Client: What surface of the target does the binder cover? The target is a DUF1667 domain-containing protein from bacteria, and the binder is a 72-residue minibinder. Here are the starting sequences.
Target: MQLVCIVCPNGCRLDVTREGEGVKVEGARCKRGVKFAEEETIRPMRTVTSSVKTTVKGWRVVPVRTDGEIPKDKIFHLMSLLKDVTVTTPLPIGSVVAENVFGSGVNVVTTADMEEENE
Starting binder: GRKLTADDIEKIAAVVSPYLGGNKTAARNLKDQLRQFGDAEDAFMFLVIEAANVFDDEDSTELVKKVKAVLS

Here is the predicted structure of the unmutated complex.
Amino acid sequence: MQLVCIVCPNGCRLDVTREGEGVKVEGARCKRGVKFAEEETIRPMRTVTSSVKTTVKGWRVVPVRTDGEIPKDKIFHLMSLLKDVTVTTPLPIGSVVAENVFGSGVNVVTTADMEEENE
Amino acid sequence: GRKLTADDIEKIAAVVSPYLGGNKTAARNLKDQLRQFGDAEDAFMFLVIEAANVFDDEDSTELVKKVKAVLS
């Protein structure tokens, strides 16, 4: 992973490799460049499961998940996007209810088949 | 913060389950999401926001109070 350090005017090109629980940083000219690289590289990614509103008879909530990972620090932003989602018709499993969240290429999809009779 | 235990997760799921209308997939997903959190503070904040998203003000307030009691 390559970064350009923004901490100072030097604009060092940083080469960052994950090693165990930490990172190896090459190209930094100061400790602040190393810290910058660590923080940018060690950004936890999560799949998120949640529920959205529905008006469909027999369903109190519709379970959903992300179809990829998003940064952990974006989870609450994702939740604010889901506030505006309401499922008004029965959807098959895997239906997209929010597309390309944050421009990330990750969608929010349903995880239950609402067209299947409850067995 | 306080560590989220397997017992906490089961108790939270028991409190939340009636609000999910018996939806077993939603209940399973809730437990899976709670297992991804390392601490009770993050899990609680997530549940507060989720409840506000899907339930009315009265149900959200009651649910949040019950979950807070489990985590106290």

Consultant: It covers neighboring strands and loops plus one face of a helix. On the target, T49 to V52, P63 and V64 lie in strands, R46 to V48, K53, R60 and V61 in loops, and I75, F76, M79 and K83 on the helix. The binder's helix 2 runs along the T49 strand, where N29 and Q33 hydrogen-bond. Its helix 3 lays F46 and I49 against the target's helix, while E50 reaches S50 and S51. Nothing here was tested in the lab: the structures are computed, and so is every effect on binding.

Client: The first step combines A52G, in helix 3, with F55I, in the loop after it. How does the pair fare?

Consultant: A52G with F55I is disfavored by the calculation, so the parent sequence stays. F55 packs against the target's V61, and I55 has no steady contact. Isoleucine is smaller and lacks the aromatic ring, which may be why the contact goes. Position 52 touches nothing on the target before or after, and the two changes aren't separated.

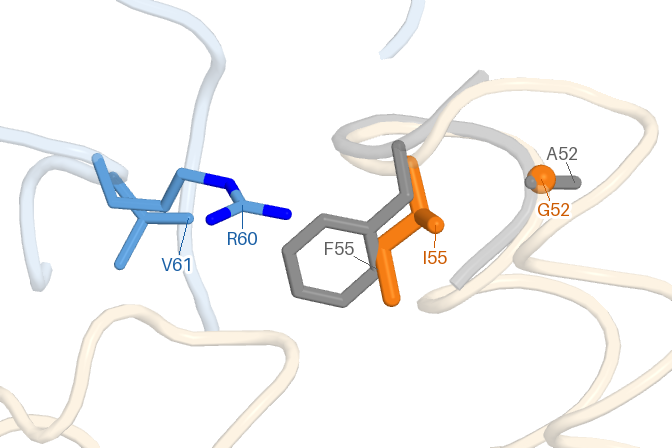
Close-up of F55I and A52G, with old side chains in gray, new ones in orange and the target's R60 and V61 in blue. Each close-up shows one of several predicted models, with close polar atoms joined by dashes; the description keeps to bonds found in a majority of the models.

Client: Next, A26K in helix 2 and F46Y in helix 3, made together. What does the model say?

Consultant: A26K with F46Y is predicted to weaken binding greatly, and neither change is kept. K26 gains a salt bridge with the target's E119. Y46 hydrogen-bonds to the backbone of T49 and still packs on M79, but leaves I75. Meanwhile the binder's L20 and F55 both lose V61. A26 sits close to V61, so the bulk and charge of lysine may disturb that greasy patch, though F46Y could equally be at fault.

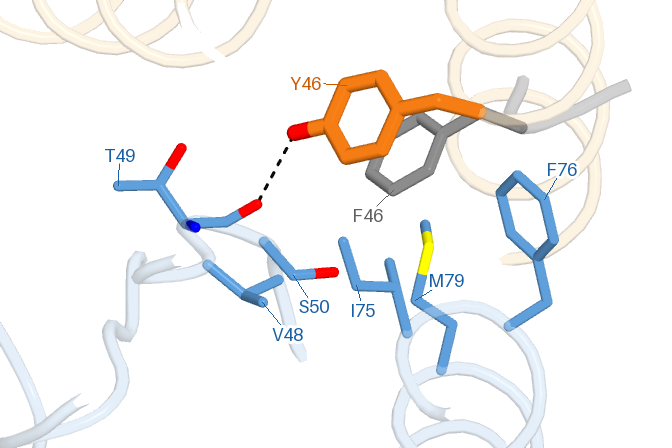
Close-up of F46Y with the target's V48, T49, S50, I75, F76 and M79.

Client: The following step has three changes: N23D in the loop before helix 2, Q36L in helix 2 and I49F in helix 3. Better or worse than the parent?

Consultant: With N23D, Q36L and I49F, the binder is less likely to bind, by the model, and the parent sequence is unchanged. F49 holds the same target residues as I49, F76 and M79. D23 keeps only marginal contacts. The clearest loss is at 36, where the glutamine side chain hydrogen-bonds to the backbone of T47 and leucine, being nonpolar, cannot. Whether that drives the result can't be told from this trio.

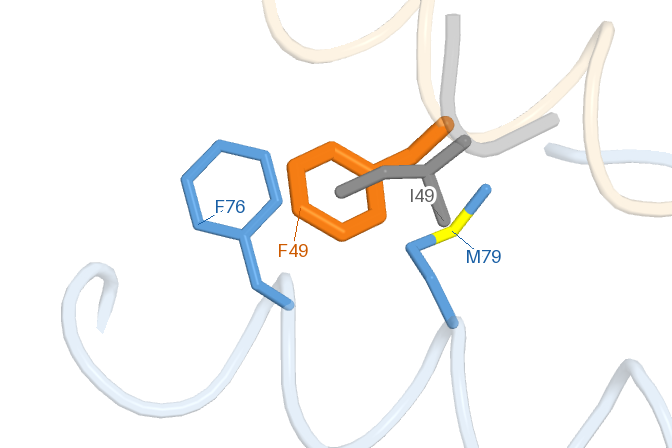
Close-up of I49F with the target's F76 and M79.

Client: And P18E at the end of helix 1, Q33H in helix 2 and I49Y in helix 3, all at once?

Consultant: P18E, Q33H and I49Y together are strongly disfavored by the calculation, and none is carried forward. In the parent sequence, P18 lies near the target's R60, Q33 packs on V48 and hydrogen-bonds to the backbone of T49, and I49 packs on F76 and M79. The model can't place the variant reliably, so its new contacts can't be read and no single change can be blamed.

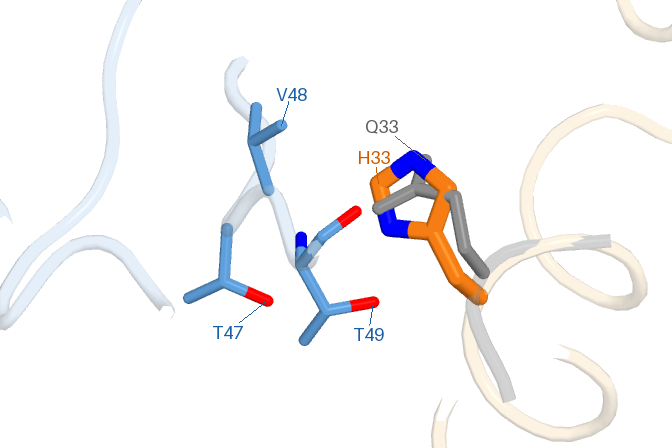
Close-up of Q33H, the variant laid onto the earlier design's pose, with the target's T47, V48 and T49.

Client: Then M45R in helix 3 with D59E in helix 4. What happens?

Consultant: M45R and D59E are favored by the calculation, and both join the parent sequence. R45 packs on the target's F76, as M45 does. E59 keeps the salt bridge with R60, as expected when one acid replaces another. The listed contacts are therefore the same, and they don't explain the gain or divide it between the two.

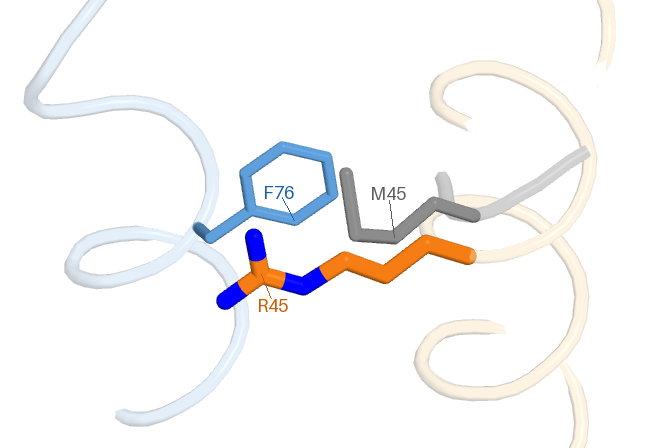
Close-up of M45R with the target's F76.

Client: From that new parent, V54N in helix 3 is tried alone. Does a polar residue work there?

Consultant: V54N leaves predicted binding about where it was, so V54 stays. The valine packs on the target's S51, V52 and V61. The asparagine keeps V52 and V61, and its side chain hydrogen-bonds to the backbone of K53. That new polar contact may offset the lost packing. Nearby, F46 lets go of I75 and F76, while F37 moves onto F76.

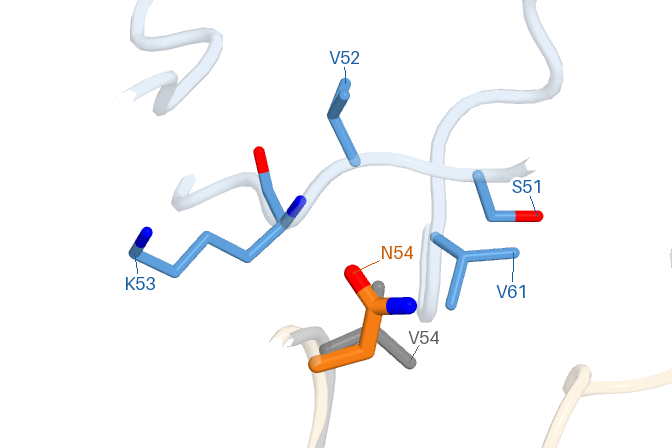
Close-up of V54N with the target's S51, V52, K53 and V61.

Client: Now E50I, also in helix 3 and also alone. Is a greasy side chain an improvement?

Consultant: E50I is predicted to weaken binding, and E50 remains. The glutamate hydrogen-bonds to the target's S50 and to the backbone of S51, and packs on S50 and M79. The isoleucine keeps only M79. Its side chain can't hydrogen-bond, which probably leaves the two serines poorly served.

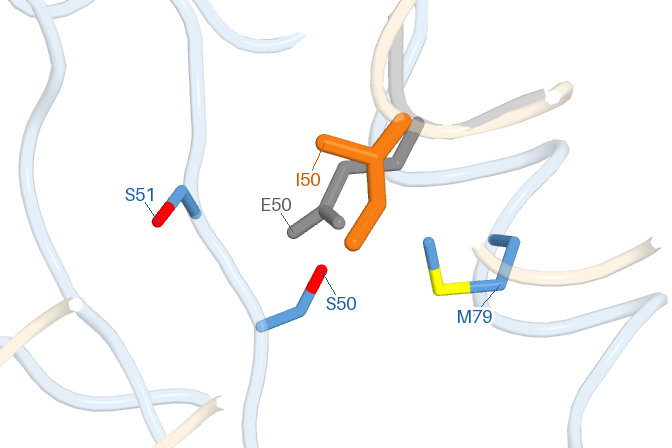
Close-up of E50I with the target's S50, S51 and M79.

Client: What about E50Q alongside L20F in helix 1 and Q33Y in helix 2?

Consultant: L20F, Q33Y and E50Q make the design less likely to bind, by the model, and the parent sequence stands. F20 still packs on V61. Q50 holds S50 and M79 but drops its hydrogen bond to the backbone of S51. Y33 packs on V48 and T49 without the hydrogen bond that Q33 makes, and N29's backbone loses its own bond to T49. Weaker polar pairing along this strand is a plausible cause, but the three changes can't be ranked.

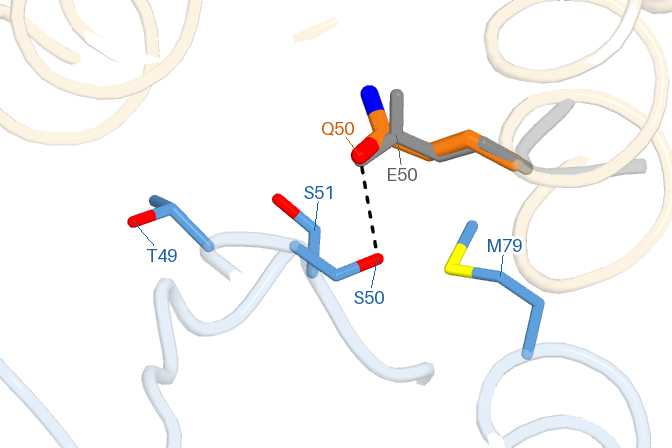
Close-up of E50Q with the target's T49, S50, S51 and M79.

Client: Q33T comes next, by itself. Can a smaller polar residue replace the glutamine?

Consultant: Not well: Q33T is disfavored by the calculation, and Q33 is retained. The threonine keeps the hydrogen bond to the backbone of T49 and adds one to T49's side chain, yet loses the packing on V48. Threonine is shorter, so it probably can't cover V48 while bonding to T49.

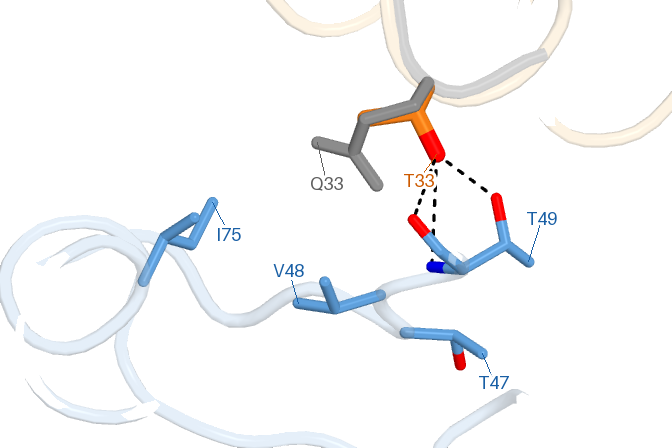
Close-up of Q33T with the target's T47, V48, T49 and I75.

Client: The next step takes T25Q and D32E in helix 2 with I49M in helix 3. Where does it land?

Consultant: T25Q, D32E and I49M are predicted to strengthen binding, and all three enter the parent sequence. M49 packs on the target's F76 and M79, as I49 does, and also reaches S80, perhaps because methionine is longer and more flexible. Q25 stays on P63 and T111, and E32 remains only near T49. N29 gains a hydrogen bond to the backbone of V64. The credit belongs to the set.

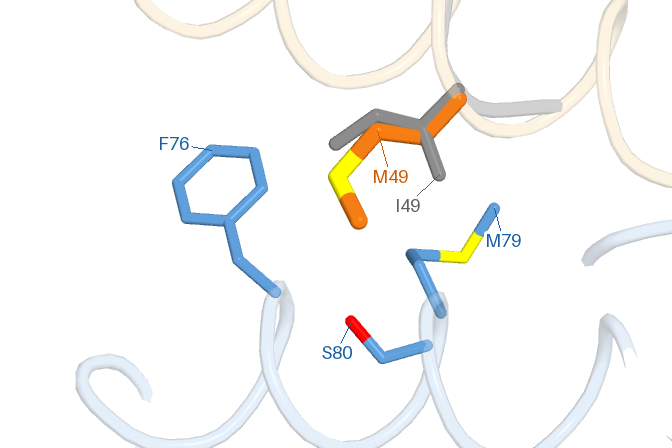
Close-up of I49M with the target's F76, M79 and S80.

Client: With those in place, Q36T is tried alone in helix 2. Does it matter?

Consultant: Hardly: Q36T is rated about level with the parent sequence, and Q36 is kept. The glutamine packs on the target's R46 and hydrogen-bonds to the backbone of T47. The shorter threonine loses that bond and only grazes R46. A new hydrogen bond from Y19's backbone to R60 may compensate. Losing the T47 bond is evidently not decisive by itself.

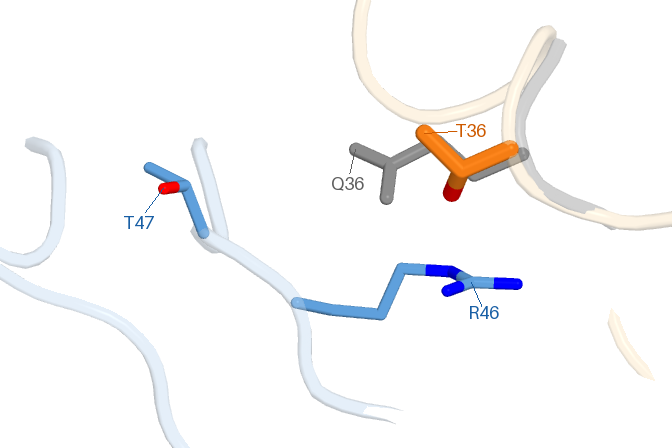
Close-up of Q36T with the target's R46 and T47.

Client: Position 50 returns, this time as E50Y on its own. How does tyrosine do?

Consultant: E50Y is favored by the calculation and becomes part of the parent sequence. Y50 packs on the target's S50, S51 and M79 and hydrogen-bonds to S51, whereas E50 bonds to both serines but packs only on S50 and M79. An aromatic ring that also carries a hydroxyl can pack and bond at once, which may suit this mixed spot. The backbones of Y19 and A52 also gain hydrogen bonds, to R60 and K83.

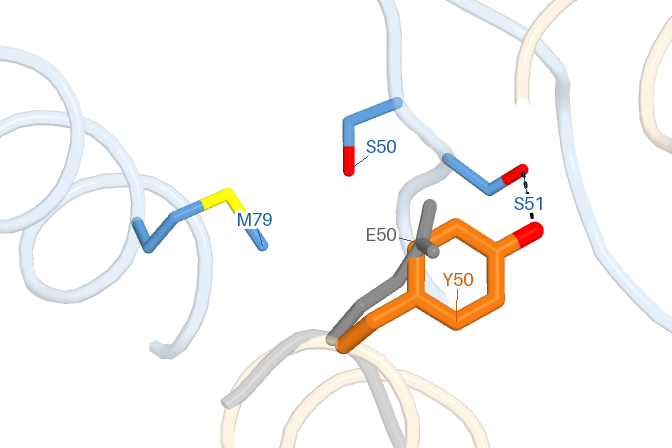
Close-up of E50Y with the target's S50, S51 and M79.

Client: Then F37K, in the loop after helix 2, with Y50L and V54F in helix 3?

Consultant: F37K, Y50L and V54F are predicted to weaken binding severely, so none is adopted. The parent's Y50 covers S50, S51 and M79, its V54 packs on S51, V52 and V61, and F37 lies near F76. No dependable placement emerges for the variant, so the contacts can't show which change does the harm.

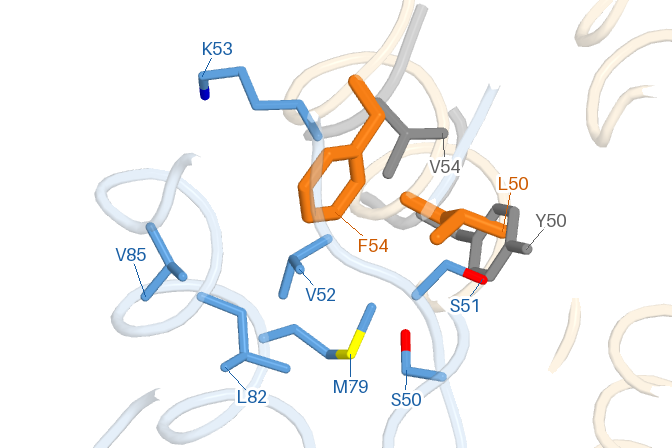
Close-up of V54F and Y50L, the variant laid onto the earlier design's pose, with the target's S50, S51, V52, K53, M79, L82 and V85.

Client: Does V54N behave differently now that Y50 is next door?

Consultant: V54N again makes no real difference to predicted binding, and V54 stays. N54 keeps S51, V52 and V61 and adds a side-chain hydrogen bond to the backbone of K53. N29 gains one to the backbone of S50, while A52 loses its bond to K83. These gains and losses may roughly cancel.

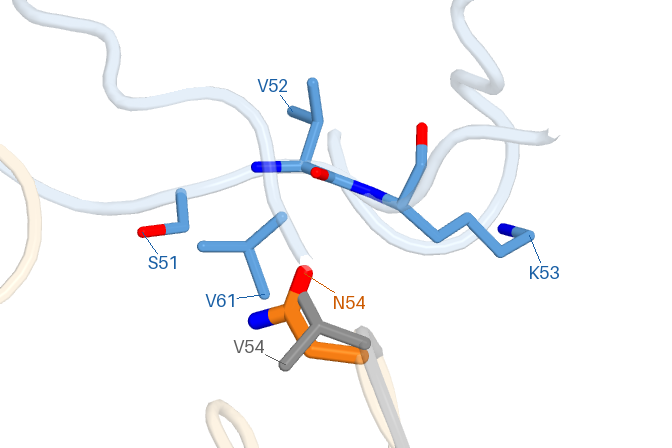
Close-up of V54N with the target's S51, V52, K53 and V61.

Client: Next, Q25F and N29Y in helix 2, with Y50H in helix 3. Do more rings help?

Consultant: By the model, Q25F, N29Y and Y50H leave the binder much less likely to bind, and the parent sequence is untouched. F25 loses T111 and only brushes P63. Y29 packs on T49, P63 and T111, but gives up the side-chain hydrogen bonds that N29 makes to T111 and the backbone of V64. H50 still bonds to S51 but leaves S50 and M79. Lost polar contacts and lost packing may both contribute, and the shares are unknown.

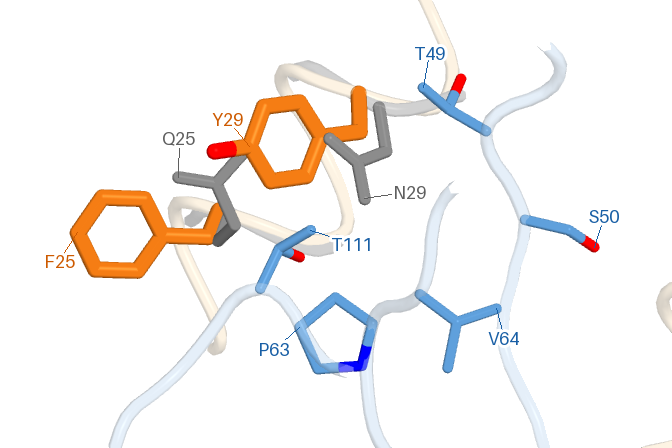
Close-up of N29Y and Q25F with the target's T49, S50, P63, V64 and T111.

Client: And Q36S in helix 2 with D42E and N53S in helix 3?

Consultant: Q36S, D42E and N53S are disfavored by the calculation, and the parent sequence is kept. E42 swaps packing on F76 for a salt bridge with the target's K72. S53 still packs on K83 but loses N53's hydrogen bond to the backbone of M79, perhaps because serine is shorter. S36 loses the bond to T47, and A52 loses the one to K83. No one change can be singled out.

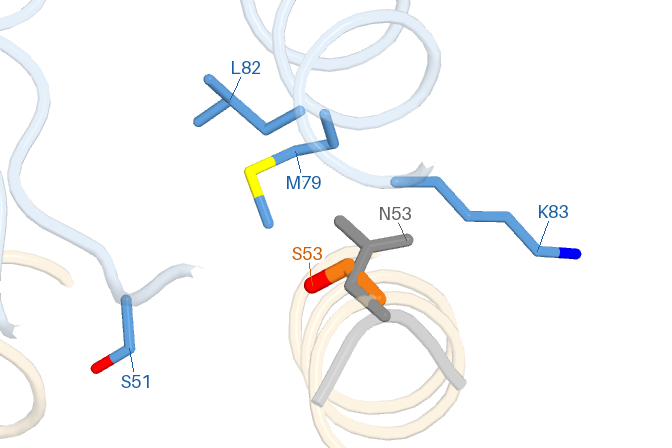
Close-up of N53S with the target's S51, M79, L82 and K83.

Client: Which sequence is best overall, then?

Consultant: The parent sequence carrying M45R, D59E, T25Q, D32E, I49M and E50Y. The model rates it far more likely to bind than the starting design.
Best design: GRKLTADDIEKIAAVVSPYLGGNKQAARNLKEQLRQFGDAEDAFRFLVMYAANVFDDEESTELVKKVKAVLS

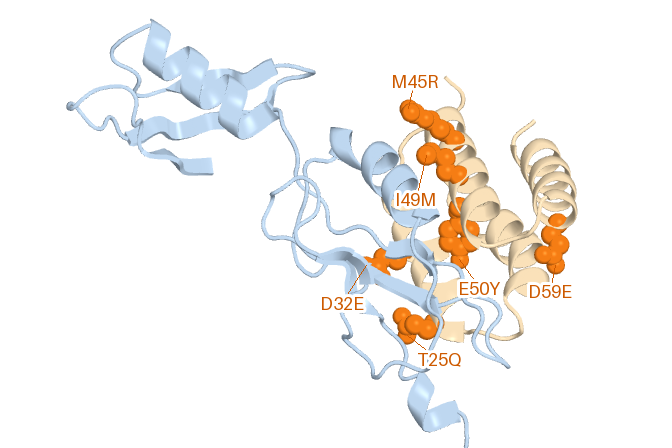
The whole final complex, with the target in pale blue, the binder in pale orange and the side chains that differ from the start as orange spheres.

Client: What does this target want from a binder?

Consultant: The predictions favor polar side chains along the T49 strand and packing against the target's helix. Position 33 has the clearest case for glutamine, which covers V48 and bonds to T49's backbone; threonine alone is predicted to be weaker. At 50, facing S50, S51 and M79, tyrosine is favored over glutamate, and isoleucine is disfavored; glutamine, leucine and histidine appear only in losing combinations.

Against F76 and M79, methionine at 49 and arginine at 45 belong to favored sets, though neither is proven alone. An acid at 59 suits R60. Asparagine at 29 and 53 makes useful-looking hydrogen bonds, and the sets that replace it do worse. Near V61, keeping F55 and a small residue at 26 looks prudent, again from combined changes.

Two positions are forgiving: 54 accepts valine or asparagine, and 36 accepts glutamine or threonine. What to avoid is trading away packing or hydrogen bonds at 33 and 50 for a side chain that supplies only one of them.